User: What is the starting design, and how does it sit on its target?

Advisor: The target is an IclR family transcriptional regulator domain-containing protein from Paraburkholderia sediminicola.

Target sequence: MELVVKEFGETASLHVRCGDRRVCVEVVDGTHSVRRVVPLGETLPIYAGESGRILLSGLIDQELQRQLDVAARNGIDCAALGRDVATAQHQGWIIGAGMRTPDVGSISIAIHGATRAVAALTVSGPLNRWTESAMKTALPRLLELIRPISVQFEKLAAE

Starting minibinder, 63 residues: SDRARRLKFALYYSLATGNPAAFERSLESAKRFADEPDDDDEDREFKEQIRVAIRFYEENFGR

In silico complex, binder last:
Amino acid sequence: MELVVKEFGETASLHVRCGDRRVCVEVVDGTHSVRRVVPLGETLPIYAGESGRILLSGLIDQELQRQLDVAARNGIDCAALGRDVATAQHQGWIIGAGMRTPDVGSISIAIHGATRAVAALTVSGPLNRWTESAMKTALPRLLELIRPISVQFEKLAAE
Amino acid sequence: SDRARRLKFALYYSLATGNPAAFERSLESAKRFADEPDDDDEDREFKEQIRVAIRFYEENFGR
Repeated sequence: MELVVKEFGETASLHVRCGDRRVCVEVVDGTHSVRRVVPLGETLPIYAGESGRILLSGLIDQELQRQLDVAARNGIDCAALGRDVATAQHQGWIIGAGMRTPDVGSISIAIHGATRAVAALTVSGPLNRWTESAMKTALPRLLELIRPISVQFEKLAAE
Repeated sequence: SDRARRLKFALYYSLATGNPAAFERSLESAKRFADEPDDDDEDREFKEQIRVAIRFYEENFGR
């Protein structure tokens, strides 16, 4: 995660599911004085944000439907959420450009255990700097830089 | 350190899979590391991450 922040300057964070929640388990702050702040230990509903969509994409169909039903009871637009989860399932990443958090750009990348996403690595910052175009351009390099983290989770799944 | 990093990821993985026994084993290994006399900036950050994981576990699985 340090290399991601060194190269792109934006905050990197690692998120995992715990029950119906997602928790931030690791943060490396962006290098700019104006930056996205992600609190270590921040706990949100699993459906929250781009990180939530990545984590939902790793659930087996029965559990995913249960979480979508929970989201609907909490007033979430589940058609939009379901489309985003399907995108995350298909490509392994998702970009948010101010939709959930105004003025925040966010790209979340799936980290797989055996076959399914078990963590989300998110790079986020001010949308006027961490733009949708910047995130799309950075994606191939981000995938390269996070590979050591992916290898660690793959090894743990095989043990 | 590589040891600290491996213990950290084992803890995150066990939490993500929702296996309480695996999490408690990983947590015990991480606690033993945290109690060792060596202390540098990376290990200090790891100890804080352990405290966060313990609090989260207790709030969500601790009964």

Nothing here has been made or tested; structures and outcomes alike are computed. The binder's first helix lays Phe9 and Tyr13 against a target helix around Phe153, while Lys8, Tyr12, Leu15 and Ala16 meet the target's strands. Its third helix reaches target Leu40, Cys18 and Val23. Each mutant is compared with the parent, the best design so far.

User: Binder Gln49, in the third helix, rests on target Leu40. Should Gln49 to Ile be considered a gain-of-binding mutant?

Advisor: No, it is predicted to lose binding, and no reliable pose emerges. Isoleucine would seem to suit a leucine neighbor, so the contacts don't explain this.

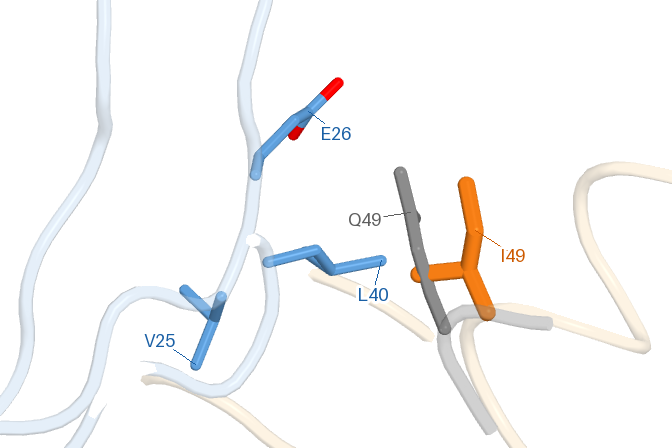
Gln49 to Ile near target Val25, Glu26 and Leu40, with the old side chain gray, the new orange and target residues blue. Throughout, dashed lines are the polar contacts of just the one model drawn; the description keeps to bonds found in a majority of the models.

User: Phe9 touches target Ile149, Gln152 and Phe153; Tyr13 touches target Val118, Phe153, Leu156 and Ala157; Ala53 has no steady partner. After Phe9 to Asn, Tyr13 to Phe and Ala53 to Asn, is binding more or less avid?

Advisor: Less avid, the prediction suggests, with placement uncertain. Small, polar asparagine may cover that greasy patch poorly, though no mutation is isolated.

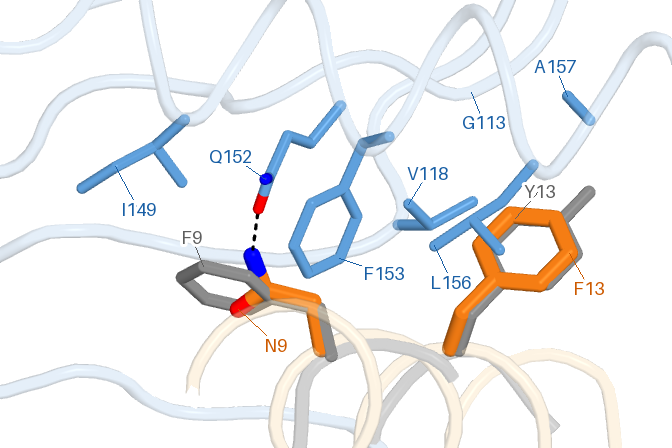
Tyr13 to Phe and Phe9 to Asn near target Val118, Ile149, Phe153 and Leu156.

User: Leu15 lies against target Val16 and Cys18, and Phe61 against that same cysteine. How would binding shift with Phe9 to Asp, Leu15 to Glu and Phe61 to Tyr?

Advisor: It would likely weaken, and the model finds no convincing arrangement. Burying acids against nonpolar surfaces is costly, which may be the reason.

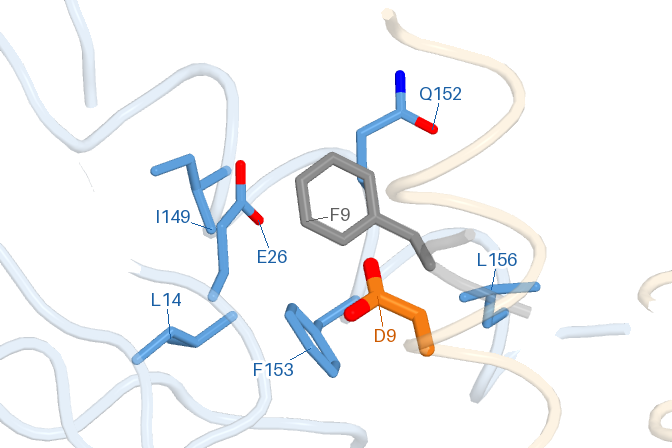
Phe9 to Asp, laid onto the parent's pose, near target Ile149, Gln152 and Phe153.

User: In the first helix, Arg6 grazes target Gln152 and Lys8 forms a salt bridge with target Glu26. In the third, Phe56 covers target Cys18, Val23 and Thr43. Which way would Arg6 to Phe, Lys8 to Ile and Phe56 to Tyr move binding?

Advisor: Downward, by prediction, leaving no dependable pose. Losing the charge pair could contribute, as could either ring change.

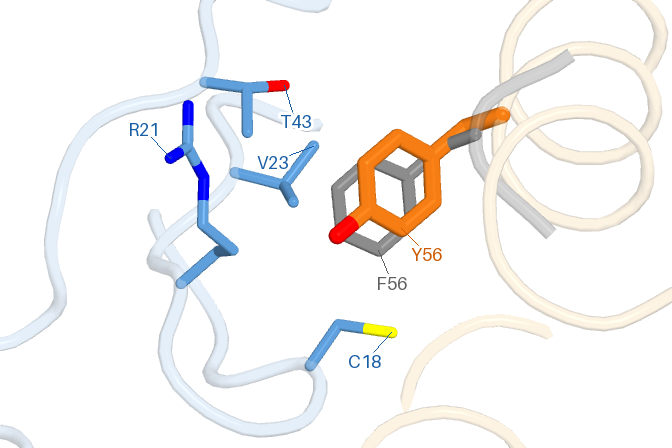
Phe56 to Tyr near target Cys18, Arg21, Val23 and Thr43.

User: Ala10, in the first helix, just brushes target Leu156. Does Ala10 to Leu improve affinity?

Advisor: No, predicted affinity drops, and the docking is uncertain. There may be little room here, but the contacts don't establish that.

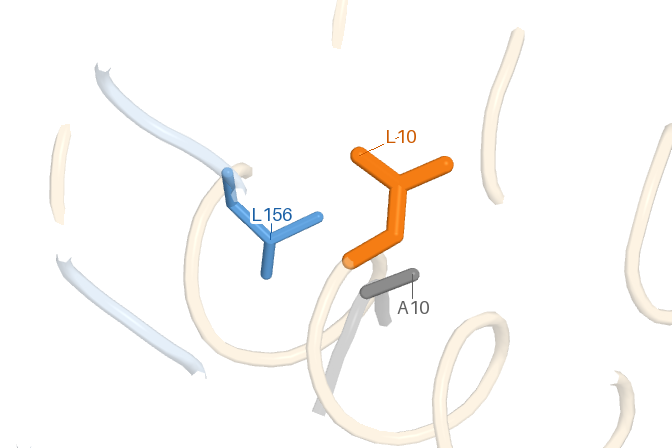
Ala10 to Leu near target Leu156.

User: Predict the consequence for target engagement of Lys8 to Ile alone, replacing the partner of target Glu26.

Advisor: Probably weaker engagement, with no trustworthy pose. Isoleucine cannot pair with a carboxylate, so the salt bridge likely matters.

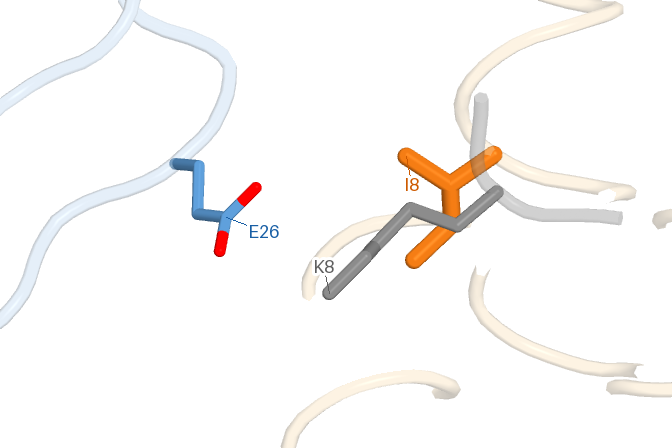
Lys8 to Ile near target Glu26.

User: Pro37, in a loop, and Glu45, in the third helix, lack steady partners. Do Pro37 to Ser, Glu45 to Lys and Phe56 to Leu, at the ring covering target Cys18, Val23 and Thr43, make a gain-of-binding mutant?

Advisor: Yes, it gains predicted binding and becomes the parent. Ser37 and Lys45 make no lasting contact. Leu56 keeps only target Val23, while binder Asn60 reaches target Cys18, and Tyr12 and Leu15 shed some packing. The smaller leucine may let the helix settle differently, but the contacts don't clearly explain the gain.

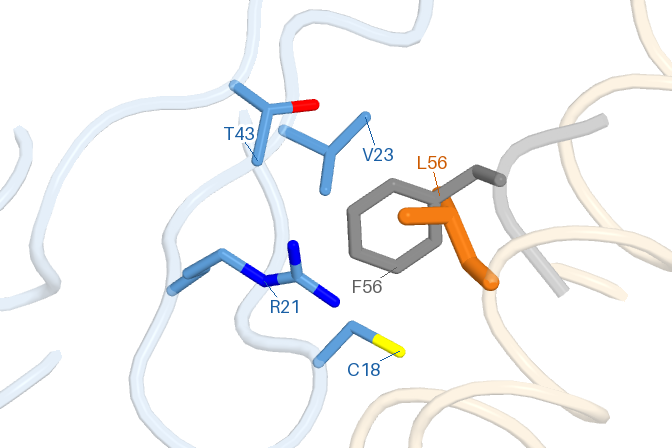
Phe56 to Leu near target Cys18, Arg21, Val23 and Thr43.

User: Along the third helix, Glu48 has no steady partner, Gln49 now skims target Val25, Glu26 and Leu40, and Asn60 touches target Cys18. Is binding more or less avid after Glu48 to Arg, Gln49 to Ile and Asn60 to Phe?

Advisor: More avid, as modelled, and all three carry forward. Arg48 lies against target Leu40 and hydrogen-bonds to its backbone. Ile49 meets target Val25 and Leu40, and Phe60 spreads over the target's turn from Cys18 to Arg21. Broader nonpolar coverage plausibly helps. Ile49 fared worse alone, so its effect may depend on its surroundings.

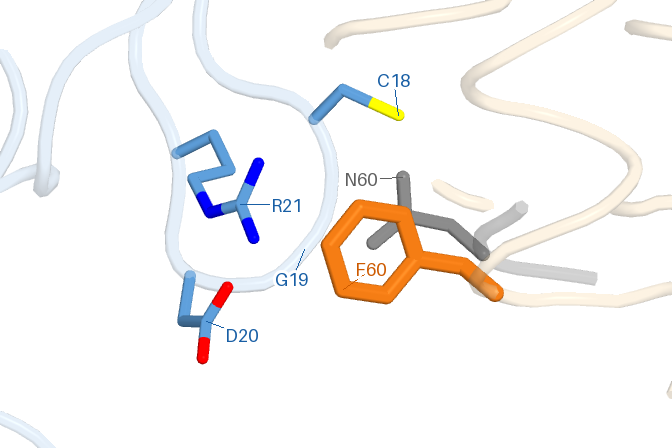
Asn60 to Phe near target Cys18, Gly19, Asp20 and Arg21.

User: Phe9 and Tyr13 still flank target Phe153, and Leu56 contacts target Cys18 and Val23. How would binding shift with Phe9 to Tyr, Tyr13 to Trp and Leu56 to Tyr?

Advisor: It is predicted to weaken sharply, with no credible placement. Every side chain grows, so crowding is a plausible cause.

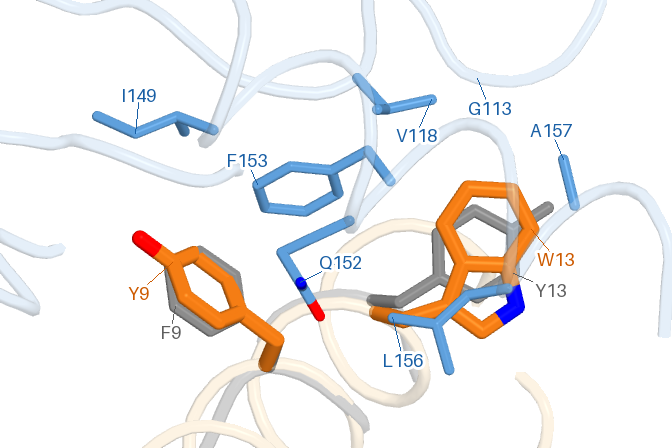
Tyr13 to Trp and Phe9 to Tyr near target Val118, Ile149, Phe153 and Leu156.

User: Arg48 touches both the side chain and backbone of target Leu40. In what direction would Arg48 to Leu move binding?

Advisor: Strongly upward in the prediction, giving a new parent. Leu48 keeps the packing without the hydrogen bond, so a nonpolar partner seems to suit target Leu40. Elsewhere, binder Arg5 gains salt bridges to target Glu2 and Glu26, and Lys8 bonds to target Val25's backbone, while Tyr12 loses its hydrogen bonds.

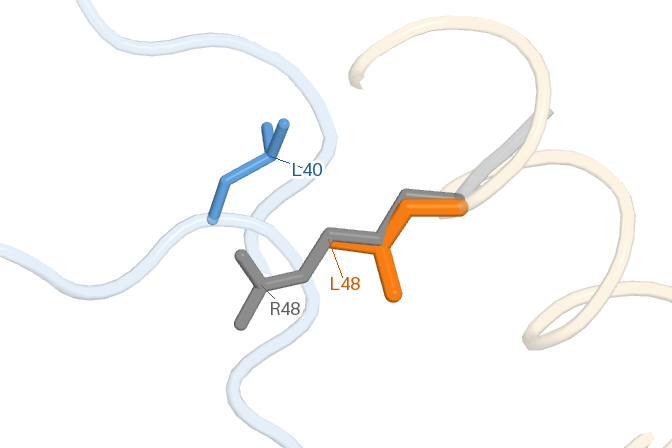
Arg48 to Leu near target Leu40.

User: Lys8 now holds target Val25 and Glu26, Phe9 extends to target Leu14, and Tyr13 keeps its patch. Do Lys8 to Leu, Phe9 to Asn and Tyr13 to Phe improve affinity?

Advisor: No, predicted affinity drops steeply. Leu8 has no steady partner, and Asn9 loses target Leu14 and Ile149. Phe13 retains the tyrosine's contacts, so the other two look the likelier causes.

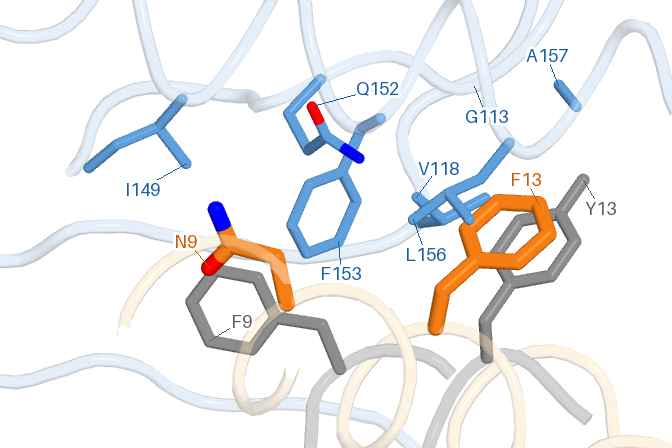
Tyr13 to Phe and Phe9 to Asn near target Val118, Ile149, Phe153 and Leu156.

User: Phe9 sits between target Leu14 and Phe153, Ala10 grazes target Leu156, and Leu15 touches target Cys18. Predict the consequence of Phe9 to Tyr, Ala10 to Val and Leu15 to Ala.

Advisor: Probably much weaker engagement. Val10 reaches target Leu156, but Tyr9 loses target Leu14, Ala15 scarcely meets the target, and binder Arg5's salt bridges vanish. The first helix may sit less snugly.

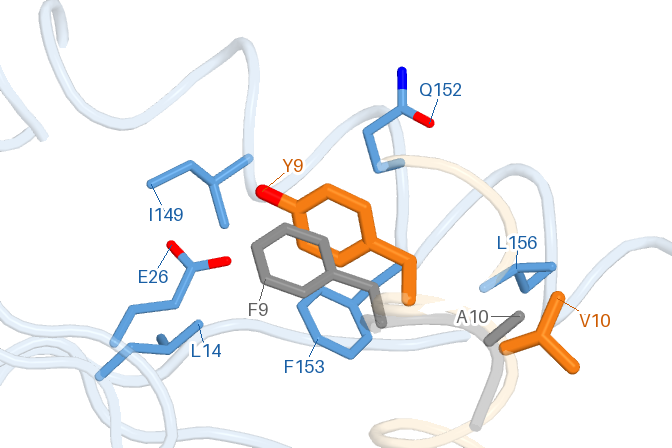
Phe9 to Tyr and Ala10 to Val near target Leu14, Ile149, Phe153 and Leu156.

User: Tyr12 covers target Val16, Val23 and Val25, Tyr13 lies by target Phe153, and Asp38 sits in a loop without a steady partner. Is the mutant with Tyr12 to Ile, Tyr13 to Phe and Asp38 to Pro a gain of binding?

Advisor: No, the predicted loss is large. Ile12 keeps only target Val16, while Phe13 and Pro38 make no stable contact. Isoleucine may be too small to span the valines, letting the helix slip.

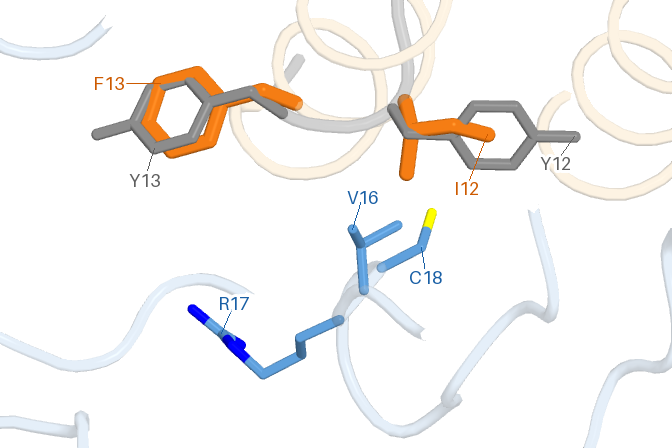
Tyr13 to Phe and Tyr12 to Ile, with the parent laid onto the new pose, near target Val16, Arg17 and Cys18.

User: Binder Ala16 makes a backbone hydrogen bond with target Arg17, Tyr12 spans those valines, and Lys8 holds target Val25 and Glu26. After Lys8 to Gln, Tyr12 to Leu and Ala16 to Asp, is binding more or less avid?

Advisor: Far less avid, the model suggests. Asp16 gains a salt bridge with target Arg17 and a bond to target Gly19's backbone. However, Gln8 loses target Glu26, and Leu12 shifts to target Cys18 and Val23. The new polar contacts apparently cannot offset the losses.

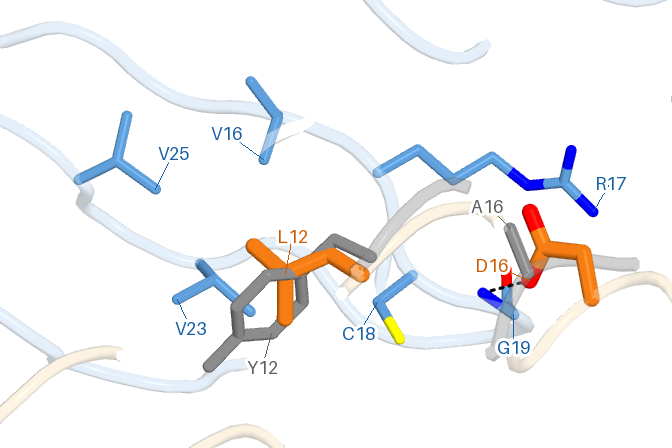
Tyr12 to Leu and Ala16 to Asp, with the parent laid onto the new pose, near target Val16, Arg17, Gly19 and Val23.

User: Leu15 touches target Cys18, Leu48 target Leu40, and Phe60 target Cys18, Gly19 and Arg21. How would binding shift with Leu15 to Arg, Leu48 to Phe and Phe60 to Pro?

Advisor: It is expected to weaken greatly, and no pose is convincing. Proline removes the ring and may disrupt the helix, though the other mutations could share the blame.

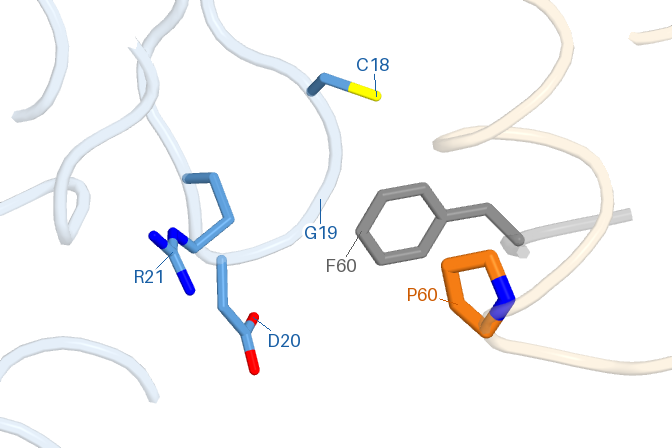
Phe60 to Pro near target Cys18, Gly19, Asp20 and Arg21.

User: Arg5 pairs with target Glu2 and Glu26, Lys8 shares that Glu26, and Tyr13 lies by target Phe153. Which way would Arg5 to Gln, Lys8 to Leu and Tyr13 to Phe move binding?

Advisor: Far downward, as computed. Gln5 hydrogen-bonds to target Glu26, Leu8 only brushes target Val25, and Phe13 keeps its packing. Losing the salt bridges is the likeliest explanation.

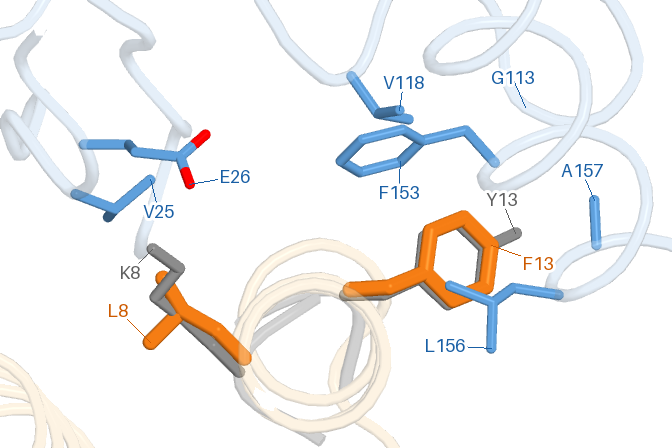
Tyr13 to Phe and Lys8 to Leu near target Val25, Glu26, Phe153 and Leu156.

User: Which design comes out best?

Advisor: The one carrying Ser37, Lys45, Leu48, Ile49, Leu56 and Phe60. It is predicted to bind far better than the start, with a confidently modelled interface.

Final sequence: SDRARRLKFALYYSLATGNPAAFERSLESAKRFADESDDDDEDRKFKLIIRVAIRLYEEFFGR

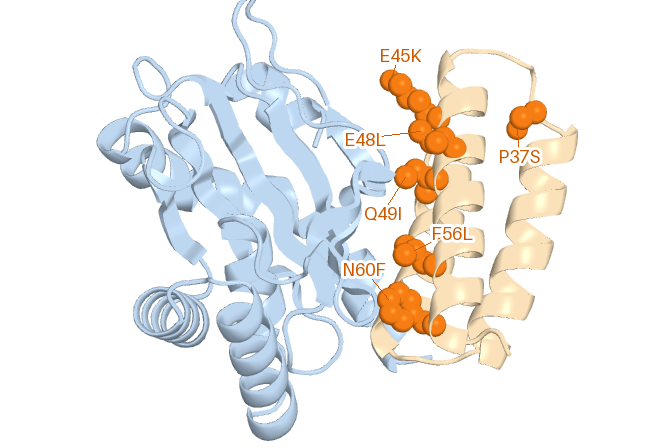
The whole final complex, target pale blue and binder pale orange, with side chains that differ from the start as orange spheres.

User: What does this target want from a binder?

Advisor: The predictions favor positive charges at binder positions 5 and 8, facing target Glu2 and Glu26, and aromatic rings at 9, 12 and 13, covering the target's strand valines and the patch around Phe153. They favor aliphatic side chains at 48 and 49 against target Leu40, and leucines at 15 and 56 with phenylalanine at 60 around target Cys18.

They disfavor removing Lys8's charge or enlarging Ala10. Mutants with small polar residues at 9, smaller side chains at 12, charges at 15, tyrosine at 56 or proline at 60 also fare worse, though those lessons are less certain because each came with other mutations.